# Antibody side chains against cingulin

The target was cingulin from Streptococcus iniae, possibly a single domain of it: MGKLEDIYKTLKQKEDALETLENRFHARERERSDSYAELDHRRSQLELAIQDIYASANHFLHQEESINEESYSSLNRLVEMFQVELDEEYEREFRTLSLQEDDERQEYLKAHNRLEMSIEDLYRQKQELE

The starting antibody Fv, numbered sequentially along each chain, was: VH: QVQLQESGPGLVAPSQSLSITCTVSGFDLKPSFVNWVRQPPGKGLEWLGMIEPLDITSYNSALKSRLSISKDNSKSQVFLKMNSLHTDDTARYYCARDLFFGMDYWGQGTTVTVSS VL: DIVLTQSPASLSASVGETVTITCRASGNIYKRLAWYQQKQGKSPQLLVYYATNLADGVPSRFSGSGSGTQYSLKINSLQPDDFGSYYCQHGFGDPWTFGGGTKLEIK

Backbone model:
């Protein structure tokens, strides 16, 4: 029996747990990277759509017999409104992902540090018994 | 928001087994460390054991042969089992979440009386 | 197993006084020490962890100090709500243990 044998068993369990914790965190990092890439892709597609709307509407107004300055001013305000909405949605979604990333990283660092300290403490305890 | 609540049998006969359930809410059990602590009437606190992520368990040296701690992450529950009860096991039993080598949230505790 | 010895076992003090409770470990616990307050009929509440870190929501008149085998909890300017029992607990290696407790009573 002996306290020393128990310490060896627990050290093995904790070292295996440390590796598992690291692997799970790195898998999660890859998933988060994919989420950021998807967000950036969606933003780019929407910006292109806004540009297409502006170009089409501007072309239409140029062809109208009764073109006036108010029509162009109204188009500019509408496009500006769309751009503001896009920027606000992007910032909102980015902030959500960033907060989630920060939370997950801090949880991982805390758990990893805690487990490492426990392993170190068990090694100290083992040394004192030897 | 963080809450732990113990549920146990109340009265148990000597030589029987004790089972207590700790139900947690307001935090994720899976990455958490949970301790069990008891307090006999009018006496101090006694650490019973802990369960860690990946079901790593640690136990009080004097009670180790009689104790078992387990959990069900999907139900947010931690379980304490103690075999071969004595009247000395009469106490209030607590579960508590670990913060950093210390316990930041405790349940209200459940009283278990071992009496013949 | 590491034994924690608390001193004093009981203490009488008046509101406004400053008190110090000590916890001595039978071996080095490398600051893996927590302090708890327990009022009669209630669950313990964490005051200090890792020897010196004040837990969330705990008044700044509480402070912890120490390293190695000697640790202290200091309570400045005692309030009526501070009377009760105090426990130290170590989290070094296996197993963990509590000190015997200190009762702090109103004079």
């Amino acid at each position: 029996m002996g306290k020393l044998e128990d310490i060896y068993k627990t050290l093995k369990q904790k070292e295996d747990a440390l590796e598992t914790l690291e692997n799970r965190f790195h898998a999660r990092e890859r998933e988060r990277s994919d989420s950021y890439a998807e967000l950036d892709h969606r933003r780019s597609q929407l910006e292109l759509a806004i540009q297409d709307i502006y170009a089409s509407a501007n072309h239409f107004l140029h062809q109208e017999e009764s073109i006036n300055e108010e029509s162009y001013s109204s188009l500019n305000r509408l496009v500006e409104m769309f751009q503001v909405e896009l920027d606000e949605e992007y910032e909102r979604e980015f902030r959500t992902l960033s907060l989630q990333e920060d939370d997950e990283r801090q949880e991982y660092l805390k758990a990893h540090n805690r487990l490492e300290m426990s392993i170190e403490d068990l090694y100290r305890q083992k040394q004192e018994l030897e | 928001q963080v809450q732990l609540q113990e549920s146990g049998p109340g009265l148990v006969a000597p030589s029987q087994s004790l089972s207590i359930t700790c139900t947690v809410s307001g935090f994720d059990l899976k990455p958490s460390f949970v301790n069990w602590v008891r307090q006999p009437p009018g006496k101090g606190l006694e650490w019973l054991g802990m369960i860690e992520p990946l079901d790593i368990t640690s136990y009080n040296s004097a009670l180790k042969s009689r104790l078992s701690i387990s959990k069900d992450n999907s139900k947010s529950q931690v379980f304490l089992k103690m075999n071969s009860l004595h009247t000395d096991d009469t106490a209030r039993y607590y579960c508590a979440r670990d913060l950093f080598f210390g316990m930041d949230y405790w349940g209200q505790g459940t009283t278990v009386t071992v009496s013949s | 197993d590491i034994v924690l010895t608390q001193s004093p076992a009981s203490l009488s003090a008046s509101v406004g006084e400053t008190v110090t409770i000590t916890c001595r470990a039978s071996g080095n616990i490398y600051k893996r020490l927590a302090w708890y307050q327990q009022k009669q009929g209630k669950s313990p509440q964490l005051l200090v962890y890792y020897a010196t870190n004040l837990a969330d929501g705990v008044p700044s008149r509480f402070s912890g100090s120490g390293s190695g085998t000697q640790y202290s909890l200091k309570i400045n300017s005692l309030q009526p709500d501070d009377f009760g029992s105090y426990y130290c607990q170590h989290g070094f290696g296996d197993p963990w243990t509590f000190g015997g407790g200190t009762k702090l009573e109103i004079k």

Every structure and binding effect here was predicted by computation, and none was measured.

## 1. Both light-chain ends of the site

We began with light-chain Y30A in CDR-L1 and G91N and D94Q in CDR-L3, and computed binding went down. Alanine scarcely reached target R124, where the tyrosine had rested. Position 94 lost its backbone hydrogen bonds to target K3 and Q125, while position 91 still only grazed target D121. Either loss could have mattered, and the starting design remained the reference.

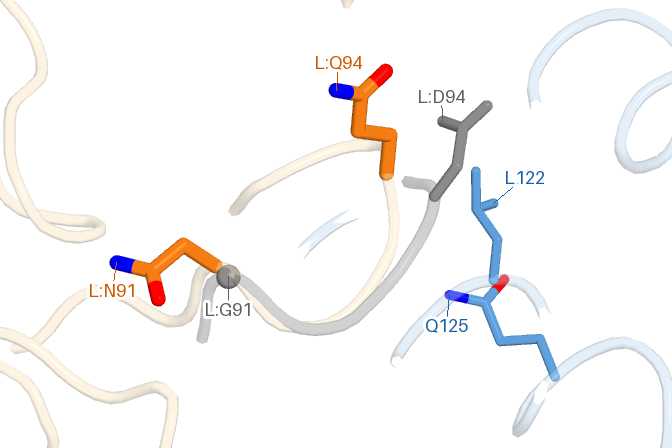
Light-chain D94Q and G91N near target L122 and Q125, with old side chains gray, new ones orange and target residues blue. The close-ups each come from a single predicted structure, whose polar contacts are dashed; the text goes by what most predictions agree on, which may be fewer bonds.

## 2. Tryptophan in CDR-H3

Heavy-chain F100W left predicted binding about the same. The larger ring kept target R114 and M117 and added N113, but neighbors lost packing, including heavy-chain F101 against R114 and light-chain Y50 against M117. The gain and losses may have cancelled, and the phenylalanine stayed.

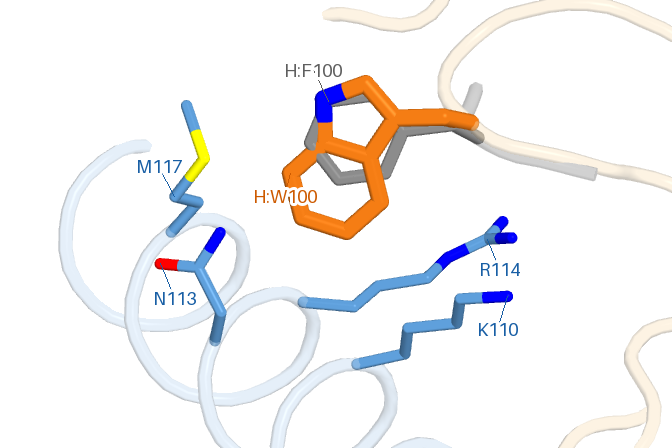
Heavy-chain F100W with target K110, N113, R114 and M117.

## 3. Around target R114

With heavy-chain F33Y and D98L plus light-chain P95R, the antibody was far less likely to bind, by the model, which could not place it reliably. In the reference, heavy-chain F33 lay against target R114 and heavy-chain D98 formed a salt bridge with it. Leucine cannot make that bridge, a plausible cost, though the replacements were not separated.

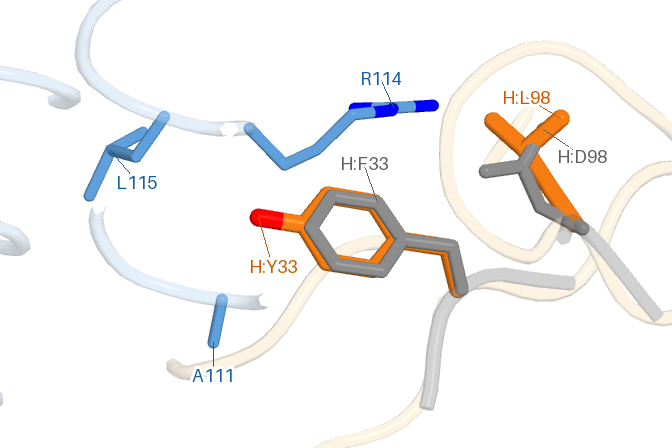
Heavy-chain F33Y and D98L, laid onto the reference pose, near target A111, R114 and L115.

## 4. A charge, a ring and a glycine

Next came heavy-chain E52S and F100N with light-chain G93Y. Predicted binding was much weaker, and the binding geometry was uncertain. The mutant gave up the acid that had paired with target K14 and a ring that had covered target R114 and M117. It also put bulk where glycine had skimmed target D121, L122 and Q125. Any of these might have been responsible.

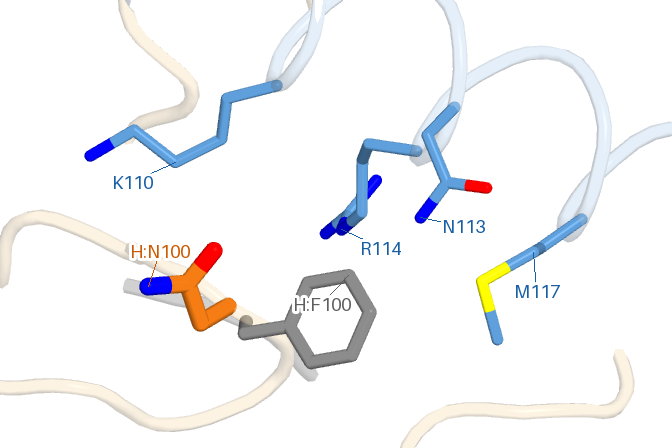
Heavy-chain F100N, overlaid on the reference pose, near target K110, N113, R114 and M117.

## 5. Proline in CDR-L1

Light-chain R32P alone sent computed binding sharply down, leaving no trustworthy arrangement of the complex. The arginine had formed a salt bridge with target D121, despite the nearby positive charge of target R124. Proline removes that pairing and also restricts the backbone, so both charge and loop shape may have been involved.

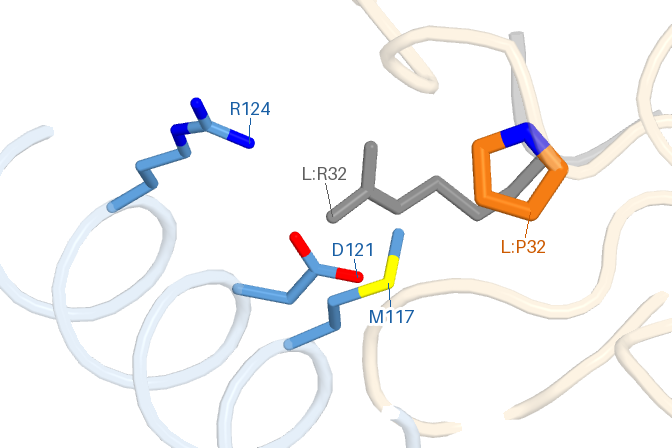
Light-chain R32P, placed on the reference pose, beside target M117, D121 and R124.

## 6. Glutamines and a longer acid

Heavy-chain I56Q and D98E, together with light-chain R32Q, were predicted to weaken binding. Heavy-chain Q56 hydrogen-bonded to the backbone of target Q13 but lost the isoleucine's packing against target K14. Heavy-chain E98 kept the bridge to target R114. Light-chain Q32 offered target D121 only a neutral hydrogen bond, perhaps a poor substitute for a charge pair. The reference stood.

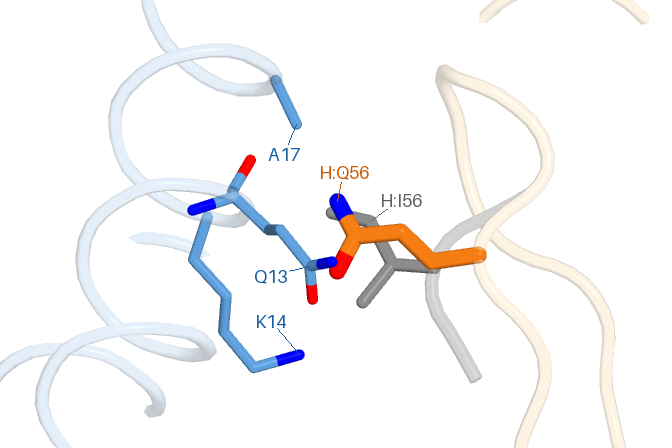
Heavy-chain I56Q with target Q13, K14 and A17.

## 7. Alanine in CDR-H1

For heavy-chain P31A, computed binding went up. Proline had rested on target E107, whereas alanine met the hydrophobic target L21. Nearby, heavy-chain D28 gained a salt bridge to target R24, and heavy-chain F33 reached target A111. Removing proline's constraint may have let the loop settle better, even as distant bridges to target K3 and D6 disappeared. This mutant became the reference.

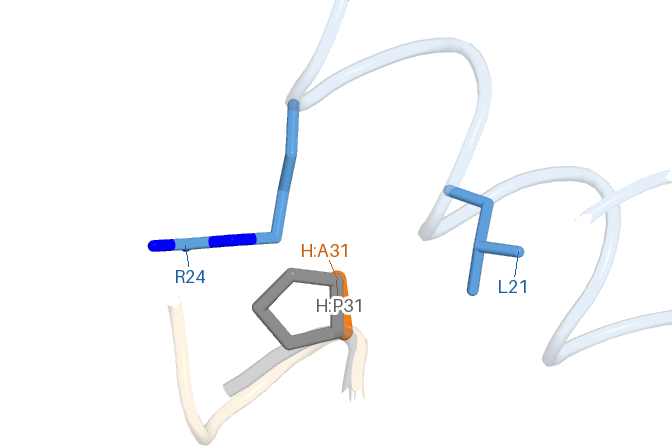
Heavy-chain P31A near target L21 and R24, with the old binder laid onto the new pose.

## 8. Glutamates and a tyrosine

Heavy-chain I56E and D98E with light-chain R32Y made predicted binding far weaker, and the model found no dependable placement. Tyrosine could not supply the arginine's charge to target D121, and glutamate replaced the hydrophobic side chain lying along target Q13 and K14. The same positions had changed in mutant 6, and again their effects could not be disentangled.

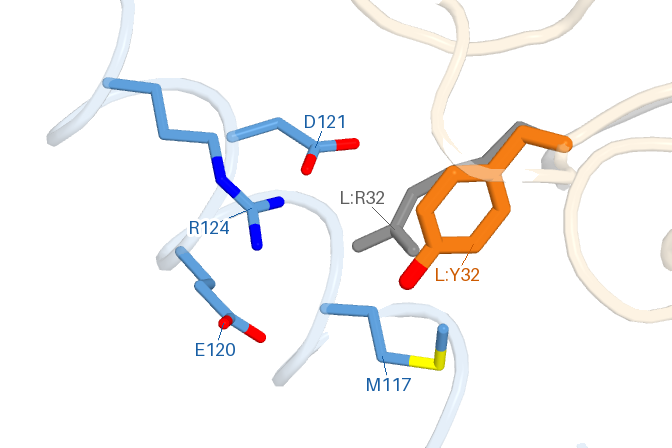
Light-chain R32Y, superimposed on the reference pose, near target M117, E120, D121 and R124.

## 9. Conservative replacements

We then saw heavy-chain L54M with light-chain Y30F and W96F, and computed binding hardly moved. Methionine met target D16 and A17 as leucine had, and light-chain F30 still lay against target R124. Light-chain F96 largely withdrew from target R114. Similar chemistry apparently preserved enough of the interface, but none of these replacements was kept.

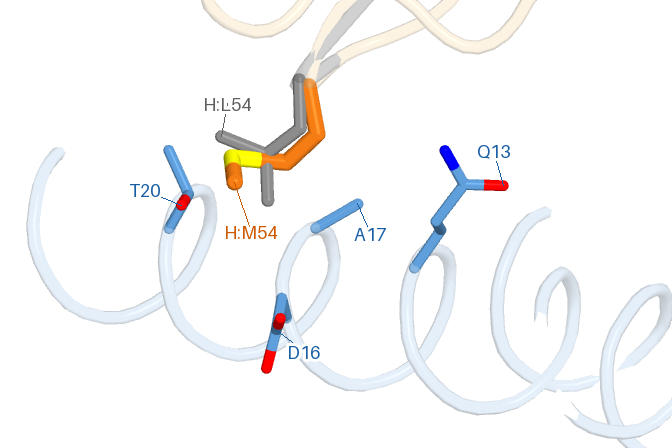
Heavy-chain L54M with target Q13, D16, A17 and T20.

## 10. Acid to amide in CDR-H3

Heavy-chain D98N was predicted to destabilize the complex. Asparagine is nearly the shape of aspartate, yet the salt bridge to target R114 dwindled to a marginal contact. Some CDR-H1 contacts with target R24 and A111 went too. Because this replacement came alone, it suggested that the negative charge itself mattered.

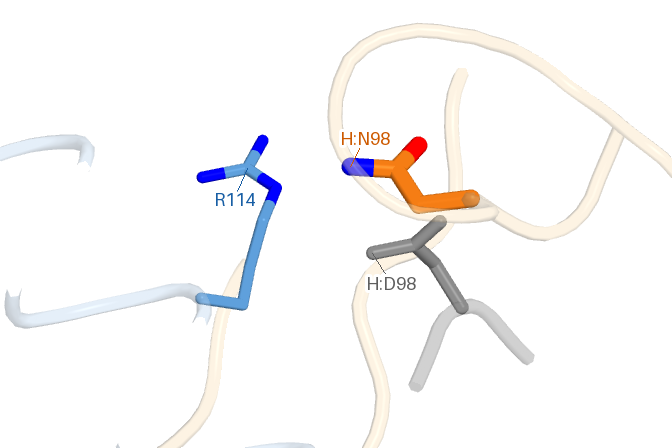
Heavy-chain D98N beside target R114.

## 11. CDR-H1 and CDR-H2 together

With heavy-chain K30S, A31F and L54I, predicted binding was stronger. Alanine had met only target L21, but phenylalanine nestled among target L21, R24, F25, E104, E107 and Y108. An aromatic ring suits such a patch of hydrophobic groups and long side-chain stems.

Serine removed a positive charge beside target R24 and hydrogen-bonded to target R28, while heavy-chain D28 switched its bridge from R24 to R28. Isoleucine lay against target A17, T20 and L21. Individual credit was unclear, and all three replacements entered the new reference.

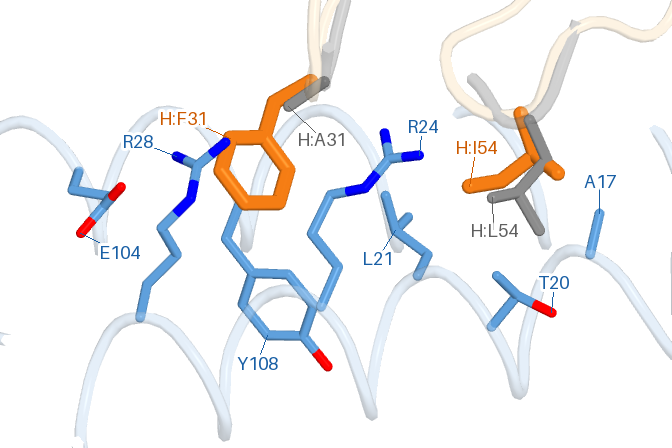
Heavy-chain A31F and L54I near target A17, T20, L21, R24, R28, E104 and Y108, with the old binder laid onto the new pose.

## 12. Heavy-chain position 31 alone

Heavy-chain F31P restored the starting residue, and computed binding fell steeply. The ring's broad contact shrank to a brush with target E107, and heavy-chain D28 lost its bridge to target R28. Proline had now fared worse than both alanine and phenylalanine, suggesting a cost from loop constraint as well as lost packing.

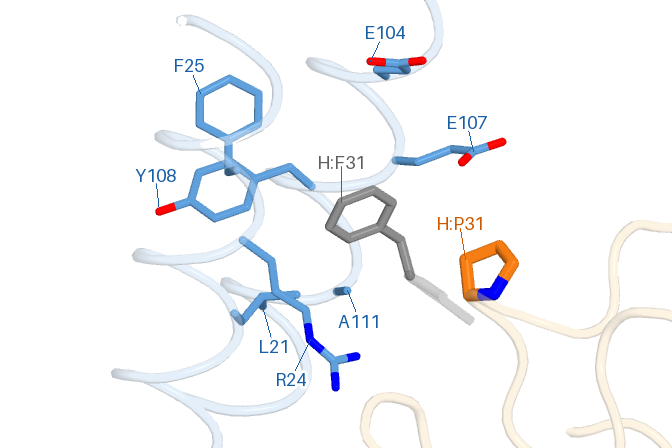
Heavy-chain F31P with target L21, R24, F25, E104, E107, Y108 and A111.

## 13. CDR-H2 with CDR-L3

The mutant carrying heavy-chain I54L and light-chain F92I and D94Y was much less likely to bind, by the model. Leucine lost target L21. Light-chain I92 kept target D121 but no longer covered R124 and Q125, as the ring had. Light-chain Y94 gained a hydrogen bond to target K14, while heavy-chain S30 lost hold of target R24. No single cause was isolated.

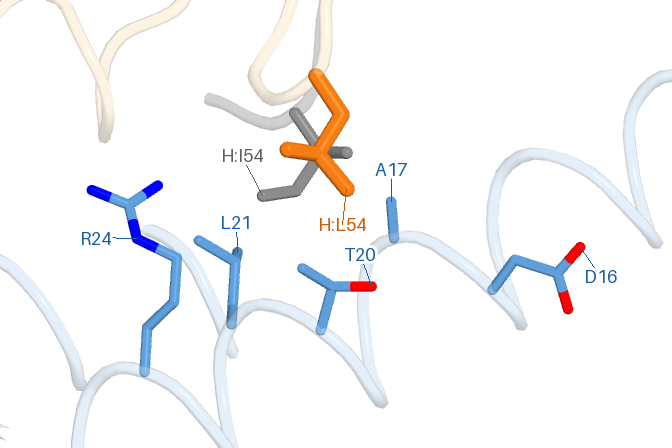
Heavy-chain I54L with target D16, A17, T20, L21 and R24.

## 14. Leucines and a lysine

Heavy-chain F27L and I54K plus light-chain G93L were predicted to weaken binding greatly. Position 27 remained marginal, lysine lost target L21, and light-chain L93 actually added packing against target D121, L122 and Q125. Heavy-chain D28 and S30 lost backbone hydrogen bonds to target E107 and R24, respectively. The contacts did not readily explain so large a drop.

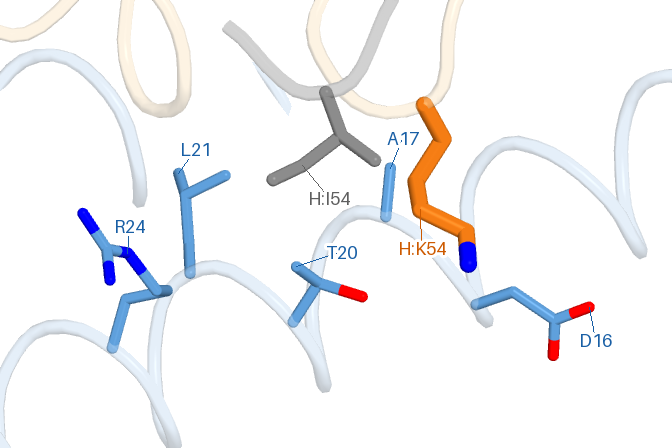
Heavy-chain I54K with target D16, A17, T20, L21 and R24.

## 15. One larger side chain, two smaller

Computed binding went down for heavy-chain E52Y and I54V with light-chain Y30S. Heavy-chain Y52 traded the salt bridge to target K14 for hydrogen bonds to K14 and S118 and packing against K14 and L115. Valine fell short of target L21. Light-chain S30 hydrogen-bonded to target R124 but lost the ring's packing there and its bond to target E128. The new contacts apparently did not repay the losses.

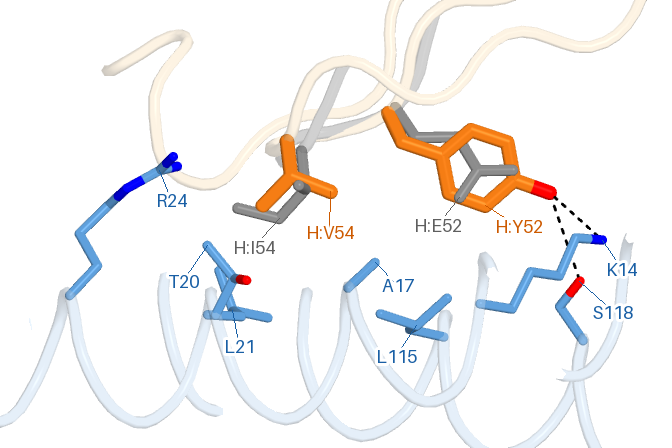
Heavy-chain I54V and E52Y with target K14, A17, T20, L21, R24, L115 and S118.

## 16. Tyrosine in CDR-H2

Heavy-chain P53Y was predicted to destabilize the complex severely. The proline's backbone had hydrogen-bonded to target R24. Tyrosine instead reached target L21, A111 and L115 and bonded to the A111 backbone, while heavy-chain D28 lost its links to target R28 and E107. The bulky ring may have displaced the neighboring CDR-H1, or the proline may have been needed to shape its own loop.

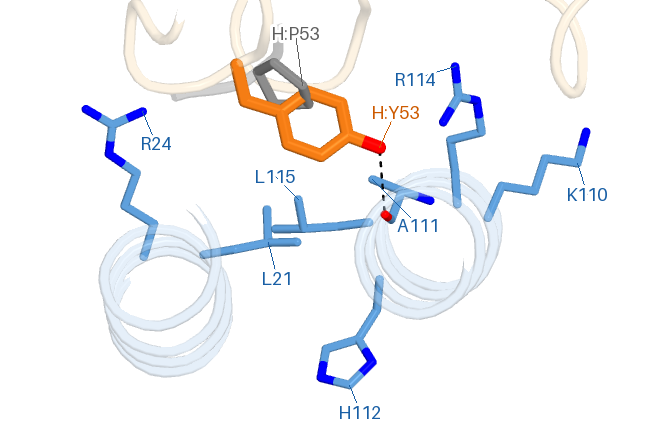
Heavy-chain P53Y with target L21, R24, K110, A111, H112, R114 and L115.

## 17. Heavy-chain position 54 alone

After heavy-chain I54S, predicted binding was essentially unchanged. Serine lost target T20 and L21 but hydrogen-bonded to the backbone of target A17, and heavy-chain P53 took over contact with L21. This tolerance suggested that lost packing at position 54 was not the main trouble in mutants 13 to 15. The reference kept its isoleucine.

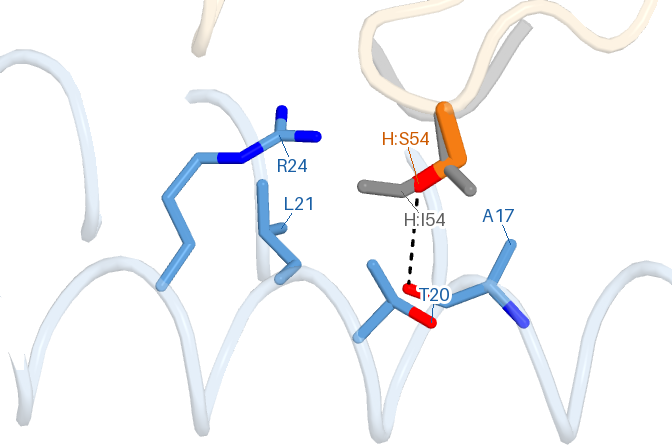
Heavy-chain I54S with target A17, T20, L21 and R24.

## What the predictions favored

The best design overall was mutant 11, carrying heavy-chain K30S, P31F and L54I relative to the start. Its predicted binding was far stronger than the starting antibody's, and its interface was modelled with confidence.

Its sequence was: VH: QVQLQESGPGLVAPSQSLSITCTVSGFDLSFSFVNWVRQPPGKGLEWLGMIEPIDITSYNSALKSRLSISKDNSKSQVFLKMNSLHTDDTARYYCARDLFFGMDYWGQGTTVTVSS VL: DIVLTQSPASLSASVGETVTITCRASGNIYKRLAWYQQKQGKSPQLLVYYATNLADGVPSRFSGSGSGTQYSLKINSLQPDDFGSYYCQHGFGDPWTFGGGTKLEIK

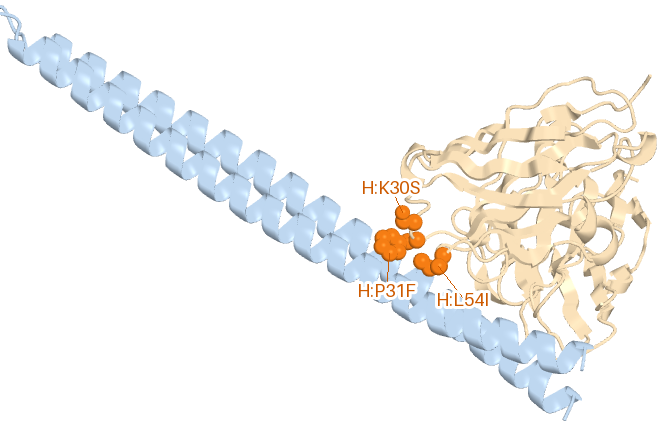
The whole final complex, with the target pale blue, the binder pale orange and side chains that differ from the start as orange spheres.

Against this helical surface, the predictions favored an aromatic ring at heavy-chain 31, seated among target L21, R24, F25 and Y108. Beside it, a small polar residue at heavy-chain 30 suited target R24 and R28, although that replacement was never tested alone.

They also favored complementary charges: an acid at heavy-chain 98 for target R114 and arginine at light-chain 32 for target D121. The case for an acid at heavy-chain 52, facing target K14, rested only on combined replacements. So did the case for keeping rings at heavy-chain 33, over target R114, and at light-chain 30 and 92, against target R124. Heavy-chain F100 and F101 covered target M117, with tryptophan tolerated at 100, and heavy-chain 54 accepted either isoleucine or serine.

The things to avoid, by these predictions, were proline at heavy-chain 31 or light-chain 32, a neutral residue at heavy-chain 98, and a bulky ring in place of heavy-chain P53. Extra contacts were a poor guide when they came at the expense of a neighboring loop's hold on the target.